The target was a DUF3305 domain-containing protein from Pseudomonas.

Target sequence: MKKLEFELQPLRVPSDWTITINNLYEIELTPETAHWFSSSVLLGGARQSTGYCFDSRVEPEGDPKGEFVVEFLTIKYDRKGEPIGDSAKTLEIFRTTCKKKYIEKIEQYMREN

Starting antibody Fv, numbered sequentially along each chain: VH: QVQLQESGPGLVKPSETLSLTCTVSGFSINNYKLHWVRQAPGKGLEWLGVIYPFGFAFYNTPFTSRLTISVDTSKNQFSLKLSSVTAADTAVYYCARQEGSYLEHWGQGTLVTVSS VL: EIVLTQSPDFQSVTPKEKVTITCRASQSVGNSLHWYQQKPDQSPKLLIKHASTLASGIPSRFSGSGSGTDFTLTINSLEAEDAATYYCQQHYGLLFTFGQGTKLEIK

A model of the two together, with the target as the first chain:
Amino acid sequence: MKKLEFELQPLRVPSDWTITINNLYEIELTPETAHWFSSSVLLGGARQSTGYCFDSRVEPEGDPKGEFVVEFLTIKYDRKGEPIGDSAKTLEIFRTTCKKKYIEKIEQYMREN
Amino acid sequence: QVQLQESGPGLVKPSETLSLTCTVSGFSINNYKLHWVRQAPGKGLEWLGVIYPFGFAFYNTPFTSRLTISVDTSKNQFSLKLSSVTAADTAVYYCARQEGSYLEHWGQGTLVTVSS
Amino acid sequence: EIVLTQSPDFQSVTPKEKVTITCRASQSVGNSLHWYQQKPDQSPKLLIKHASTLASGIPSRFSGSGSGTDFTLTINSLEAEDAATYYCQQHYGLLFTFGQGTKLEIK
Repeated sequence: MKKLEFELQPLRVPSDWTITINNLYEIELTPETAHWFSSSVLLGGARQSTGYCFDSRVEPEGDPKGEFVVEFLTIKYDRKGEPIGDSAKTLEIFRTTCKKKYIEKIEQYMREN
Repeated sequence: QVQLQESGPGLVKPSETLSLTCTVSGFSINNYKLHWVRQAPGKGLEWLGVIYPFGFAFYNTPFTSRLTISVDTSKNQFSLKLSSVTAADTAVYYCARQEGSYLEHWGQGTLVTVSS
Repeated sequence: EIVLTQSPDFQSVTPKEKVTITCRASQSVGNSLHWYQQKPDQSPKLLIKHASTLASGIPSRFSGSGSGTDFTLTINSLEAEDAATYYCQQHYGLLFTFGQGTKLEIK
């Protein structure tokens, strides 16, 4: 039997965006793979120069019938480069059962912001 | 085995800063959203804030001017500082780890009393 | 901000009775509504996740139902150890919101 290890999902990441956490593998959400989709952050990223960021998960966690949920938000930073907590603002919450749409939405957000 | 443990002084004087640490084990602090929740005696649960992986923190609106949540990755710890405390800040303070959209793993809680 | 309103605030109950607790959200949360049990001097304990799924180790006498804005926690045949305070919780954007709590006491 071949030894298999999943690769991370390829992403088109524009310059100066950072993927701050990546638990997203190049696999589909199925009953056999569902436990790979159970963390509280599946994919998260930030562009500190503009304050745009995103965070995502599957809900219910690890459920083969779950939705990908993406939170798009902005944060302002002070003169020392520290996030200003009161400045955080949710721009959109996007939900889809389709992994392709989930990736495309995130990539589009990173391109446009 | 996932564990969270609060620690810090049980007594804090008014106007001073309340400082608590949550030590975690059984997981990497960088992979999860981590929360502080408190409960005044005889009252309900009050969400204070969350810290995202790599140090982004967000606070419940009443606390934005007084609350700081931070992480020390090297010690697998995250912390709470609440400045300018009054008797109204007397509560049991819990740290918790987020699963999906809920908090499944909680610390035991630590009582902090604000008194002269 | 999404507000969670629980009903009742307090209920005195007899063992073996069926108990129903409600949680109403000020706007739809889909199925992202969770229930916790807290016994005196203990940490909250996850009871029901995603409106209707029992958390690990939770007895089958507990059940949850609802979606959108109206949610129900049901305890079929109450046990003495079920005397506790119950909270609903949701997560929207950056914020977690707890209901105000429902305290159950044994008559």

Every structure and every effect on binding described here was predicted by computation, not measured.

## Mutant 1: light G93K

Light G93, in CDR-L3, only grazed target E71, T90 and I93. Replacing it with lysine was predicted to impair binding, so the starting antibody remained the working design. The mutant could not be placed reliably on the target, which left the cause unclear, but a nearby glutamate was evidently not enough to reward a positive charge.

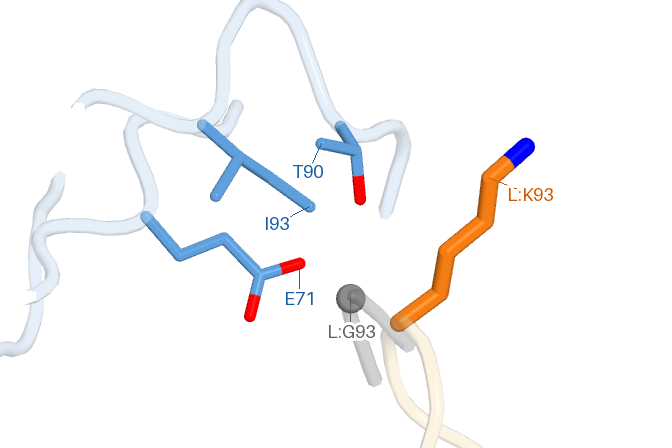
Light G93K beside target E71, T90 and I93, with the old side chain in gray, the new one in orange and target residues in blue. Dashes in these pictures mark polar contacts in a single prediction; some don't hold up in repeat predictions, and the text doesn't count them.

## Mutant 2: light L94R

Light L94 rested against target L73 and A88, both nonpolar. With arginine in its place, predicted affinity decreased, and leucine stayed. No dependable pose emerged, though a long, charged side chain may have been hard to accommodate beside these residues.

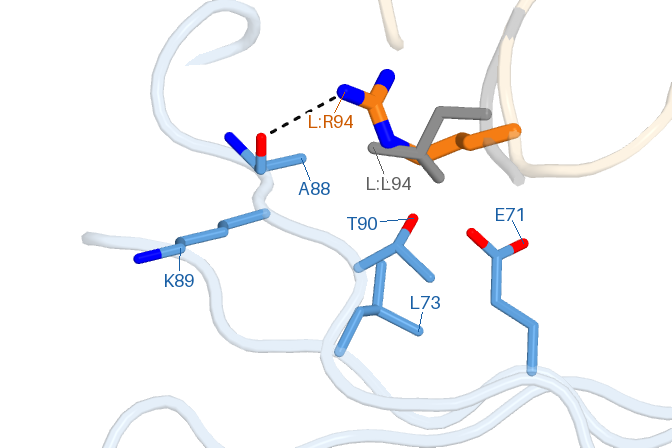
Light L94R with target E71, L73, A88, K89 and T90.

## Mutant 3: heavy K33H

Heavy K33, in CDR-H1, formed a salt bridge with target D55 and a backbone hydrogen bond to target S40. It also touched target V41 and lay near the like charge of target R57. The histidine mutant scored below the working design and was dropped. Its pose was uncertain, but histidine, being shorter and mostly uncharged, probably could not maintain the salt bridge.

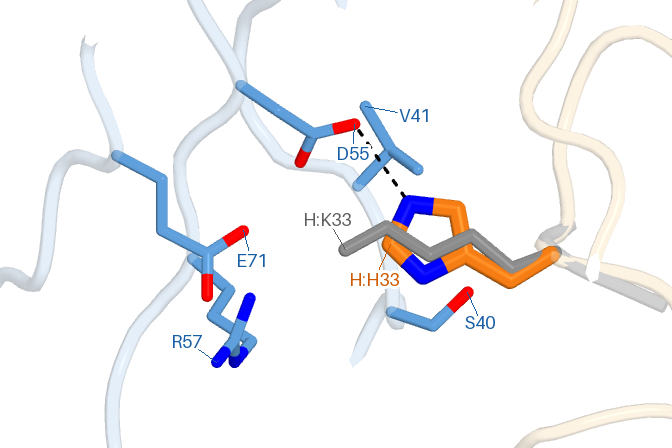
Heavy K33H with target S40, V41, D55, R57 and E71.

## Mutant 4: heavy G100L

Heavy G100, in CDR-H3, made only faint contact with target S40, R57 and E61. Leucine here was predicted to destabilize the complex greatly and was rejected. No trustworthy pose was found. A glycine with little contact does not always mark an empty pocket, and this one may have sat where a side chain had no room.

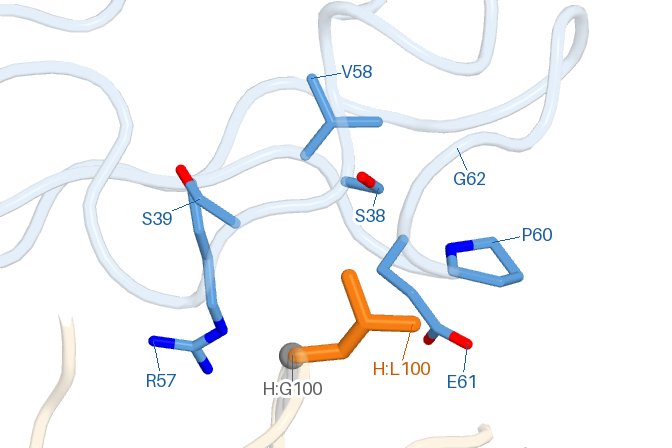
Heavy G100L laid onto the working design's pose, near target S38, R57, P60 and E61.

## Mutant 5: heavy G100H

The same glycine, at the edge of target S40, R57 and E61, was changed to histidine. Predicted affinity decreased sharply, and glycine was retained. This mutant also lacked a reliable pose. Since a polar ring fared as poorly as a branched hydrocarbon, size or backbone shape seemed a likelier cause than polarity.

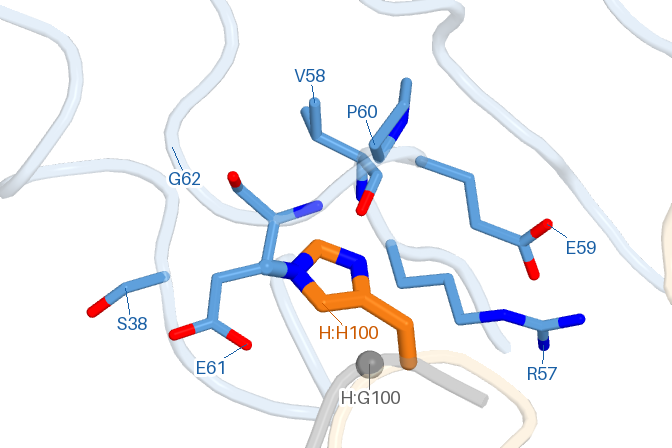
Heavy G100H with target S38 and the stretch from R57 to G62.

## Mutant 6: heavy N31I

Heavy N31, in CDR-H1, brushed target I21, N23 and S40. Substituting isoleucine left predicted affinity about the same, and the change was not adopted. The new side chain did settle against target I21, but this hydrophobic contact may have been too peripheral to matter.

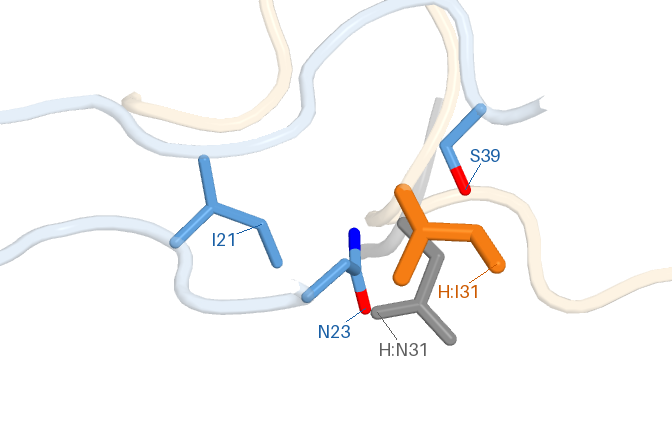
Heavy N31I with target I21, N23 and S39.

## Mutant 7: heavy Y102F/light L94Y

Heavy Y102 lay against target E61 and hydrogen-bonded to it, while light L94 contacted target L73 and A88. Changing them to phenylalanine and tyrosine, respectively, was predicted to diminish binding, and neither was kept. The pose was unresolved. Phenylalanine lacks the hydroxyl that can bond to a glutamate, and tyrosine adds bulk to CDR-L3, so either substitution could have been responsible.

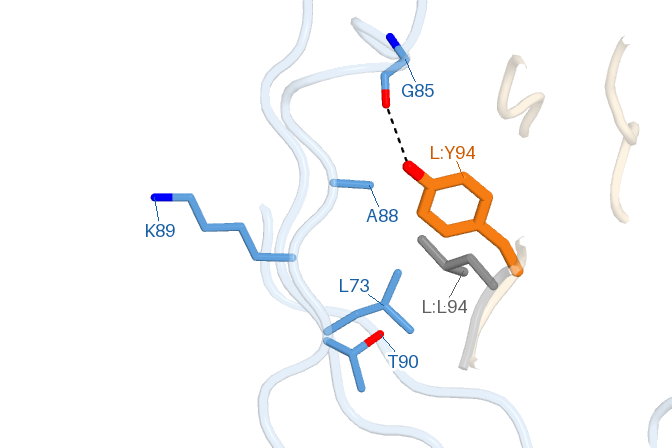
Light L94Y with target L73, G85, A88, K89 and T90.

## Mutant 8: heavy G100S

Serine was a much smaller replacement for heavy G100, the glycine that skimmed target S40, R57 and E61. The mutant scored below the working design and was discarded, although it lost less than the leucine and histidine mutants had. Again there was no reliable pose. The series suggested a tight space, perhaps combined with a loop conformation that glycine adopts most easily.

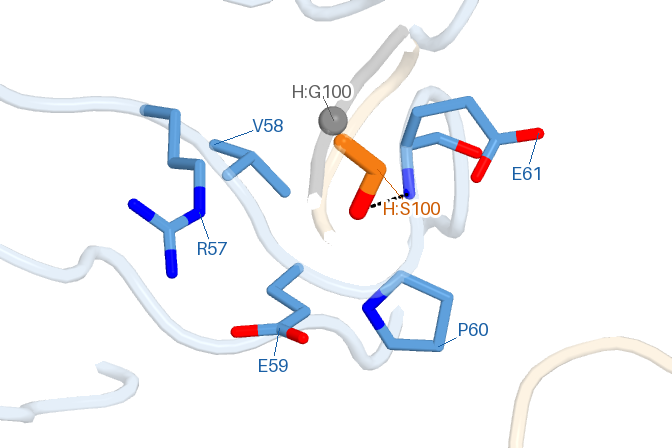
Heavy G100S with target R57, V58, E59, P60 and E61.

## Mutant 9: heavy F54M

Heavy F54, in CDR-H2, leaned on target T20. Methionine in its place was predicted to boost binding greatly, and this mutant became the working design.

Heavy M54 kept the contact with target T20 and also reached target A46 and C53. Nearby, heavy Y52 gained a hydrogen bond to target E71, heavy F56 met target L73, and heavy A57 bonded backbone to backbone with target G85. Heavy K33 lost its backbone bond to target S40, and light L94 lost contact with target A88. The flexible, unbranched methionine probably fitted against the target's strands where a rigid ring could not, letting the surrounding loop settle.

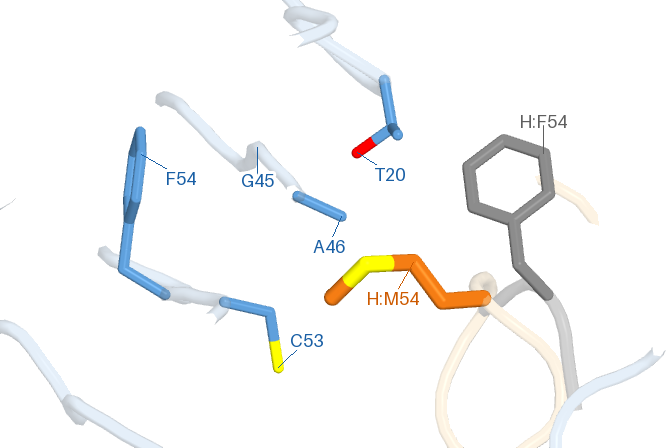
Heavy F54M, with the old binder laid onto the new pose, near target T20, G45, A46, C53 and F54.

## Mutant 10: heavy P53W

Heavy P53, next to the new methionine, contacted target I21 and V41. The tryptophan mutant scored about level with the working design, so proline stayed. Tryptophan preserved those contacts, added target T20, G44 and G45, and hydrogen-bonded to target D55. The contacts did not explain the lack of gain, although the cost of fitting so large a ring may have offset them.

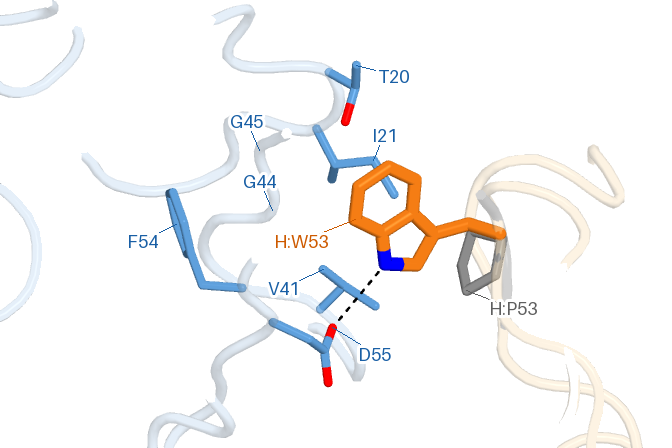
Heavy P53W with target T20, I21, V41, G44, G45 and D55.

## Mutant 11: heavy Y102M

Heavy Y102, which rested on target E61 and hydrogen-bonded to it, was replaced by methionine. This was predicted to impair binding, and tyrosine was retained. Methionine scarcely reached the glutamate. Light H50 also lost a hydrogen bond to target E61, light Y92 lost a backbone bond to target R95, and heavy M54 parted from target C53. The tyrosine's ring and hydroxyl probably helped to steady the wider interface.

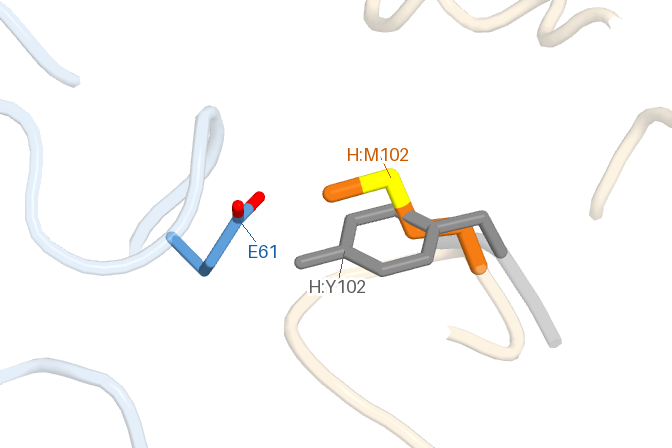
Heavy Y102M with target E61.

## Mutant 12: heavy Y59T/light L94T

In the working design, heavy Y59 lay against target D86 and light L94 against target T90. When both became threonine, predicted affinity increased, and the pair was carried forward.

Light T94 hydrogen-bonded to target E71 and T90, whereas heavy T59 made no lasting target contact. Heavy P53 lost touch with target V41, as did heavy F58 with target L73. A compact, hydroxyl-bearing side chain plausibly suited the polar neighbors of light position 94, but neither substitution was tested alone, so the gain belonged to the pair.

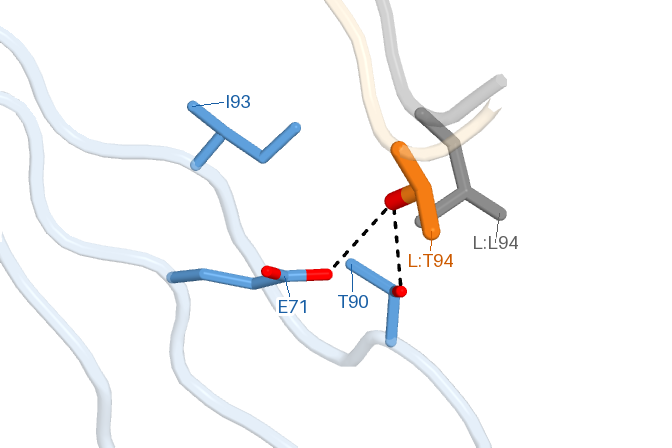
Light L94T with target E71, T90 and I93.

## Mutant 13: heavy S101A

Heavy S101, in CDR-H3, hydrogen-bonded to target E59. Trimming it to alanine was predicted to destabilize the complex, so serine stayed. Alanine only grazed target R57 and E59, and light H50 exchanged its own hydrogen bond to target E59 for simple contact. The serine hydroxyl appeared to support a small polar network around this glutamate.

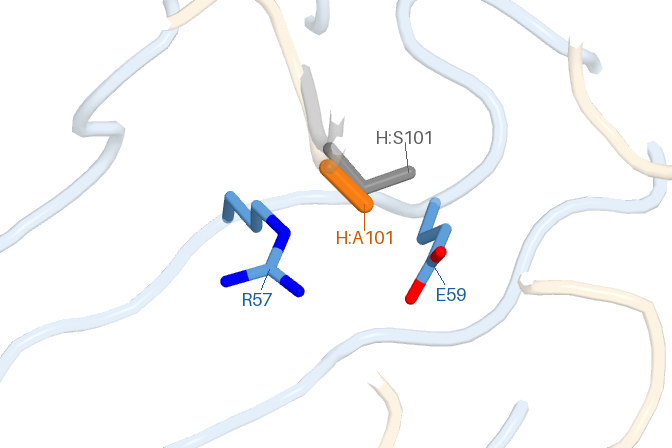
Heavy S101A with target R57 and E59.

## Mutant 14: heavy P53Y

Heavy P53 by now rested only on target I21. Tyrosine at this position was predicted to improve binding and joined the working design.

Its ring spread across target T20, I21, V41, G44 and D55, and the residue hydrogen-bonded to that aspartate. Target S40 gained a contact with heavy Y32 and a backbone hydrogen bond with heavy Q98, while heavy F58 reached target K89. Tryptophan had made similar contacts without benefit, so the smaller ring may have fitted more easily. However, the two were tested in different working designs, which could also account for the difference.

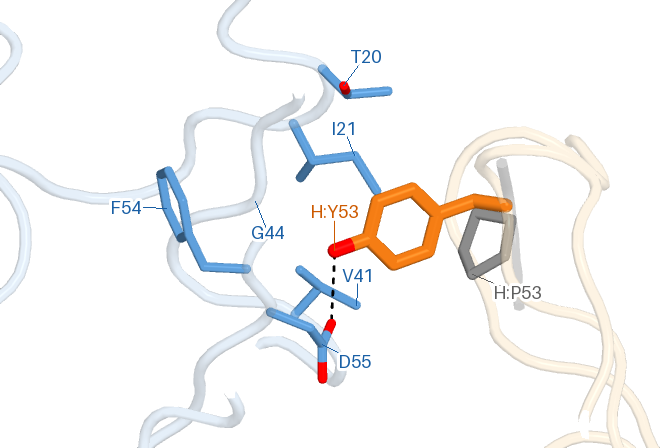
Heavy P53Y with target T20, I21, V41, G44, F54 and D55.

## Mutant 15: heavy N31E/light G93K

Heavy N31 lightly touched target I21 and V41, and light G93 just reached target I93. Introducing glutamate and lysine, respectively, made no appreciable difference to predicted binding, and the pair was set aside. Both new residues kept the same marginal contacts, while light H50 lost its hydrogen bond to target E59. Neither charge found a partner. Light G93K alone had been unfavorable in the starting antibody, so its effect seemed to depend on the rest of the sequence.

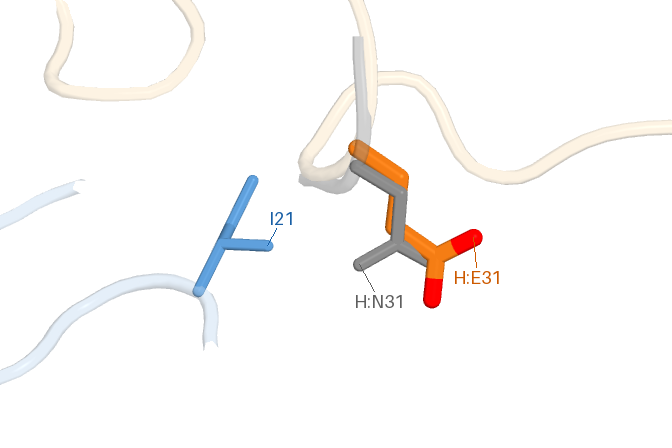
Heavy N31E with target I21.

## Mutant 16: heavy Y52W/light G93K

Heavy Y52 lay against target D55 and hydrogen-bonded to target E71, while light G93 skimmed target I93. With tryptophan and lysine at these respective positions, the mutant scored far below the working design and was rejected.

The antibody shifted on the target, bringing heavy W52 to target I21 and light K93 to target T90. Heavy K33 and F56 picked up contacts, but heavy Y53 lost its hold on target V41 and its hydrogen bond to target D55, and heavy Y32 left target S40. The larger ring may have displaced CDR-H2, though a contribution from the lysine could not be excluded.

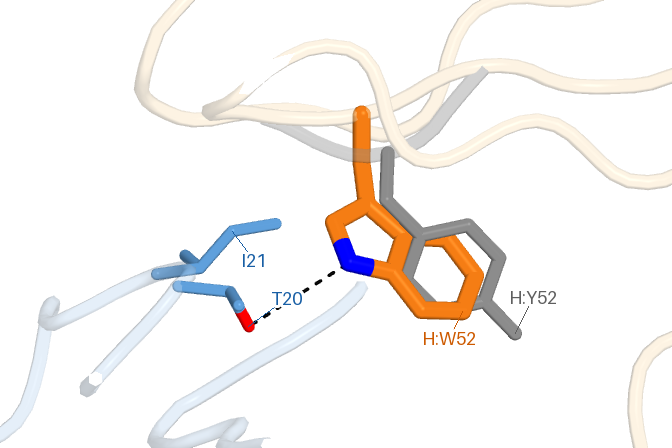
Heavy Y52W, with the old binder laid onto the new pose, near target T20 and I21.

## Mutant 17: heavy G55F

Heavy G55, in CDR-H2, made glancing contact with target P83. Phenylalanine here was predicted to diminish binding severely, and glycine was kept. The ring only brushed target I75, Y77 and P83. Meanwhile, heavy Y52 lost its hydrogen bond to target E71, and heavy Y32 and Y53 lost contact with target S40 and V41, respectively. Glycine probably allowed a turn that kept its neighbors in position.

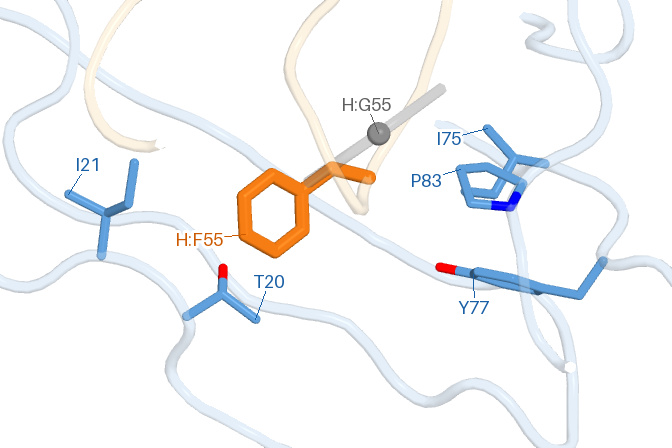
Heavy G55F, with the old binder laid onto the new pose, near target T20, I21, I75, Y77 and P83.

## Mutant 18: light S32T/G93K

Light S32, in CDR-L1, hydrogen-bonded to target E59, and light G93 sat at the fringe of target I93. Predicted affinity decreased when they became threonine and lysine, so the working design stood. Light T32 hardly reached the glutamate and light K93 had no stable target contact, although heavy F58 regained target L73. Threonine's extra methyl may have turned its hydroxyl away, but the two substitutions were not separated in this background.

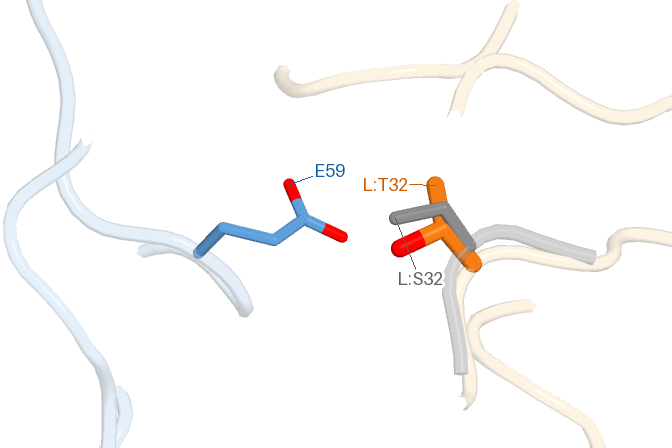
Light S32T with target E59.

## The final design and what the target favors

The best design was mutant 14, which carried heavy P53Y/F54M/Y59T and light L94T. It scored far above the starting antibody, and its interface was modelled with confidence.

Final sequence: VH: QVQLQESGPGLVKPSETLSLTCTVSGFSINNYKLHWVRQAPGKGLEWLGVIYYMGFAFTNTPFTSRLTISVDTSKNQFSLKLSSVTAADTAVYYCARQEGSYLEHWGQGTLVTVSS VL: EIVLTQSPDFQSVTPKEKVTITCRASQSVGNSLHWYQQKPDQSPKLLIKHASTLASGIPSRFSGSGSGTDFTLTINSLEAEDAATYYCQQHYGTLFTFGQGTKLEIK

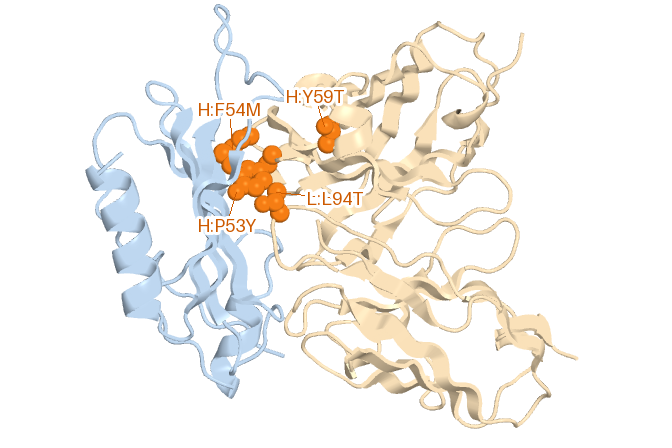
The whole final complex, with the target in pale blue, the binder in pale orange and side chains that differ from the start as orange spheres.

The predictions favored a CDR-H2 that fitted closely against the target's strands. Flexible methionine at heavy position 54, finally resting on target T20 and C53, gave the largest step. Tyrosine at heavy position 53 added broad contact and a hydrogen bond to target D55. Around them, heavy Y52 bonded to target E71, heavy F56 covered target C53, L73, I75 and A88, and heavy K33 supplied a positive charge for target D55.

At the target's acidic E59 and E61, the predictions favored hydrogen-bond donors. Heavy S101 and light S32 served the first, heavy Y102 the second, and light H50 both, with light K49 adding a salt bridge to target E61. At light position 94, small, polar threonine was favored in combination with heavy Y59T, whereas mutants carrying arginine or tyrosine there lost ground.

The predictions argued against adding side chains at heavy G100, placing a large ring at heavy G55, and removing the hydroxyls or the lysine that met the target's carboxylates. Tryptophan at heavy position 52 was also suspect, though tested only in a pair. Substitutions at the marginal heavy N31 and light G93 brought no gain. Overall, the favored designs improved the fit of side chains already in contact while preserving the heavy-chain loop glycines and the polar network around the target's acidic residues.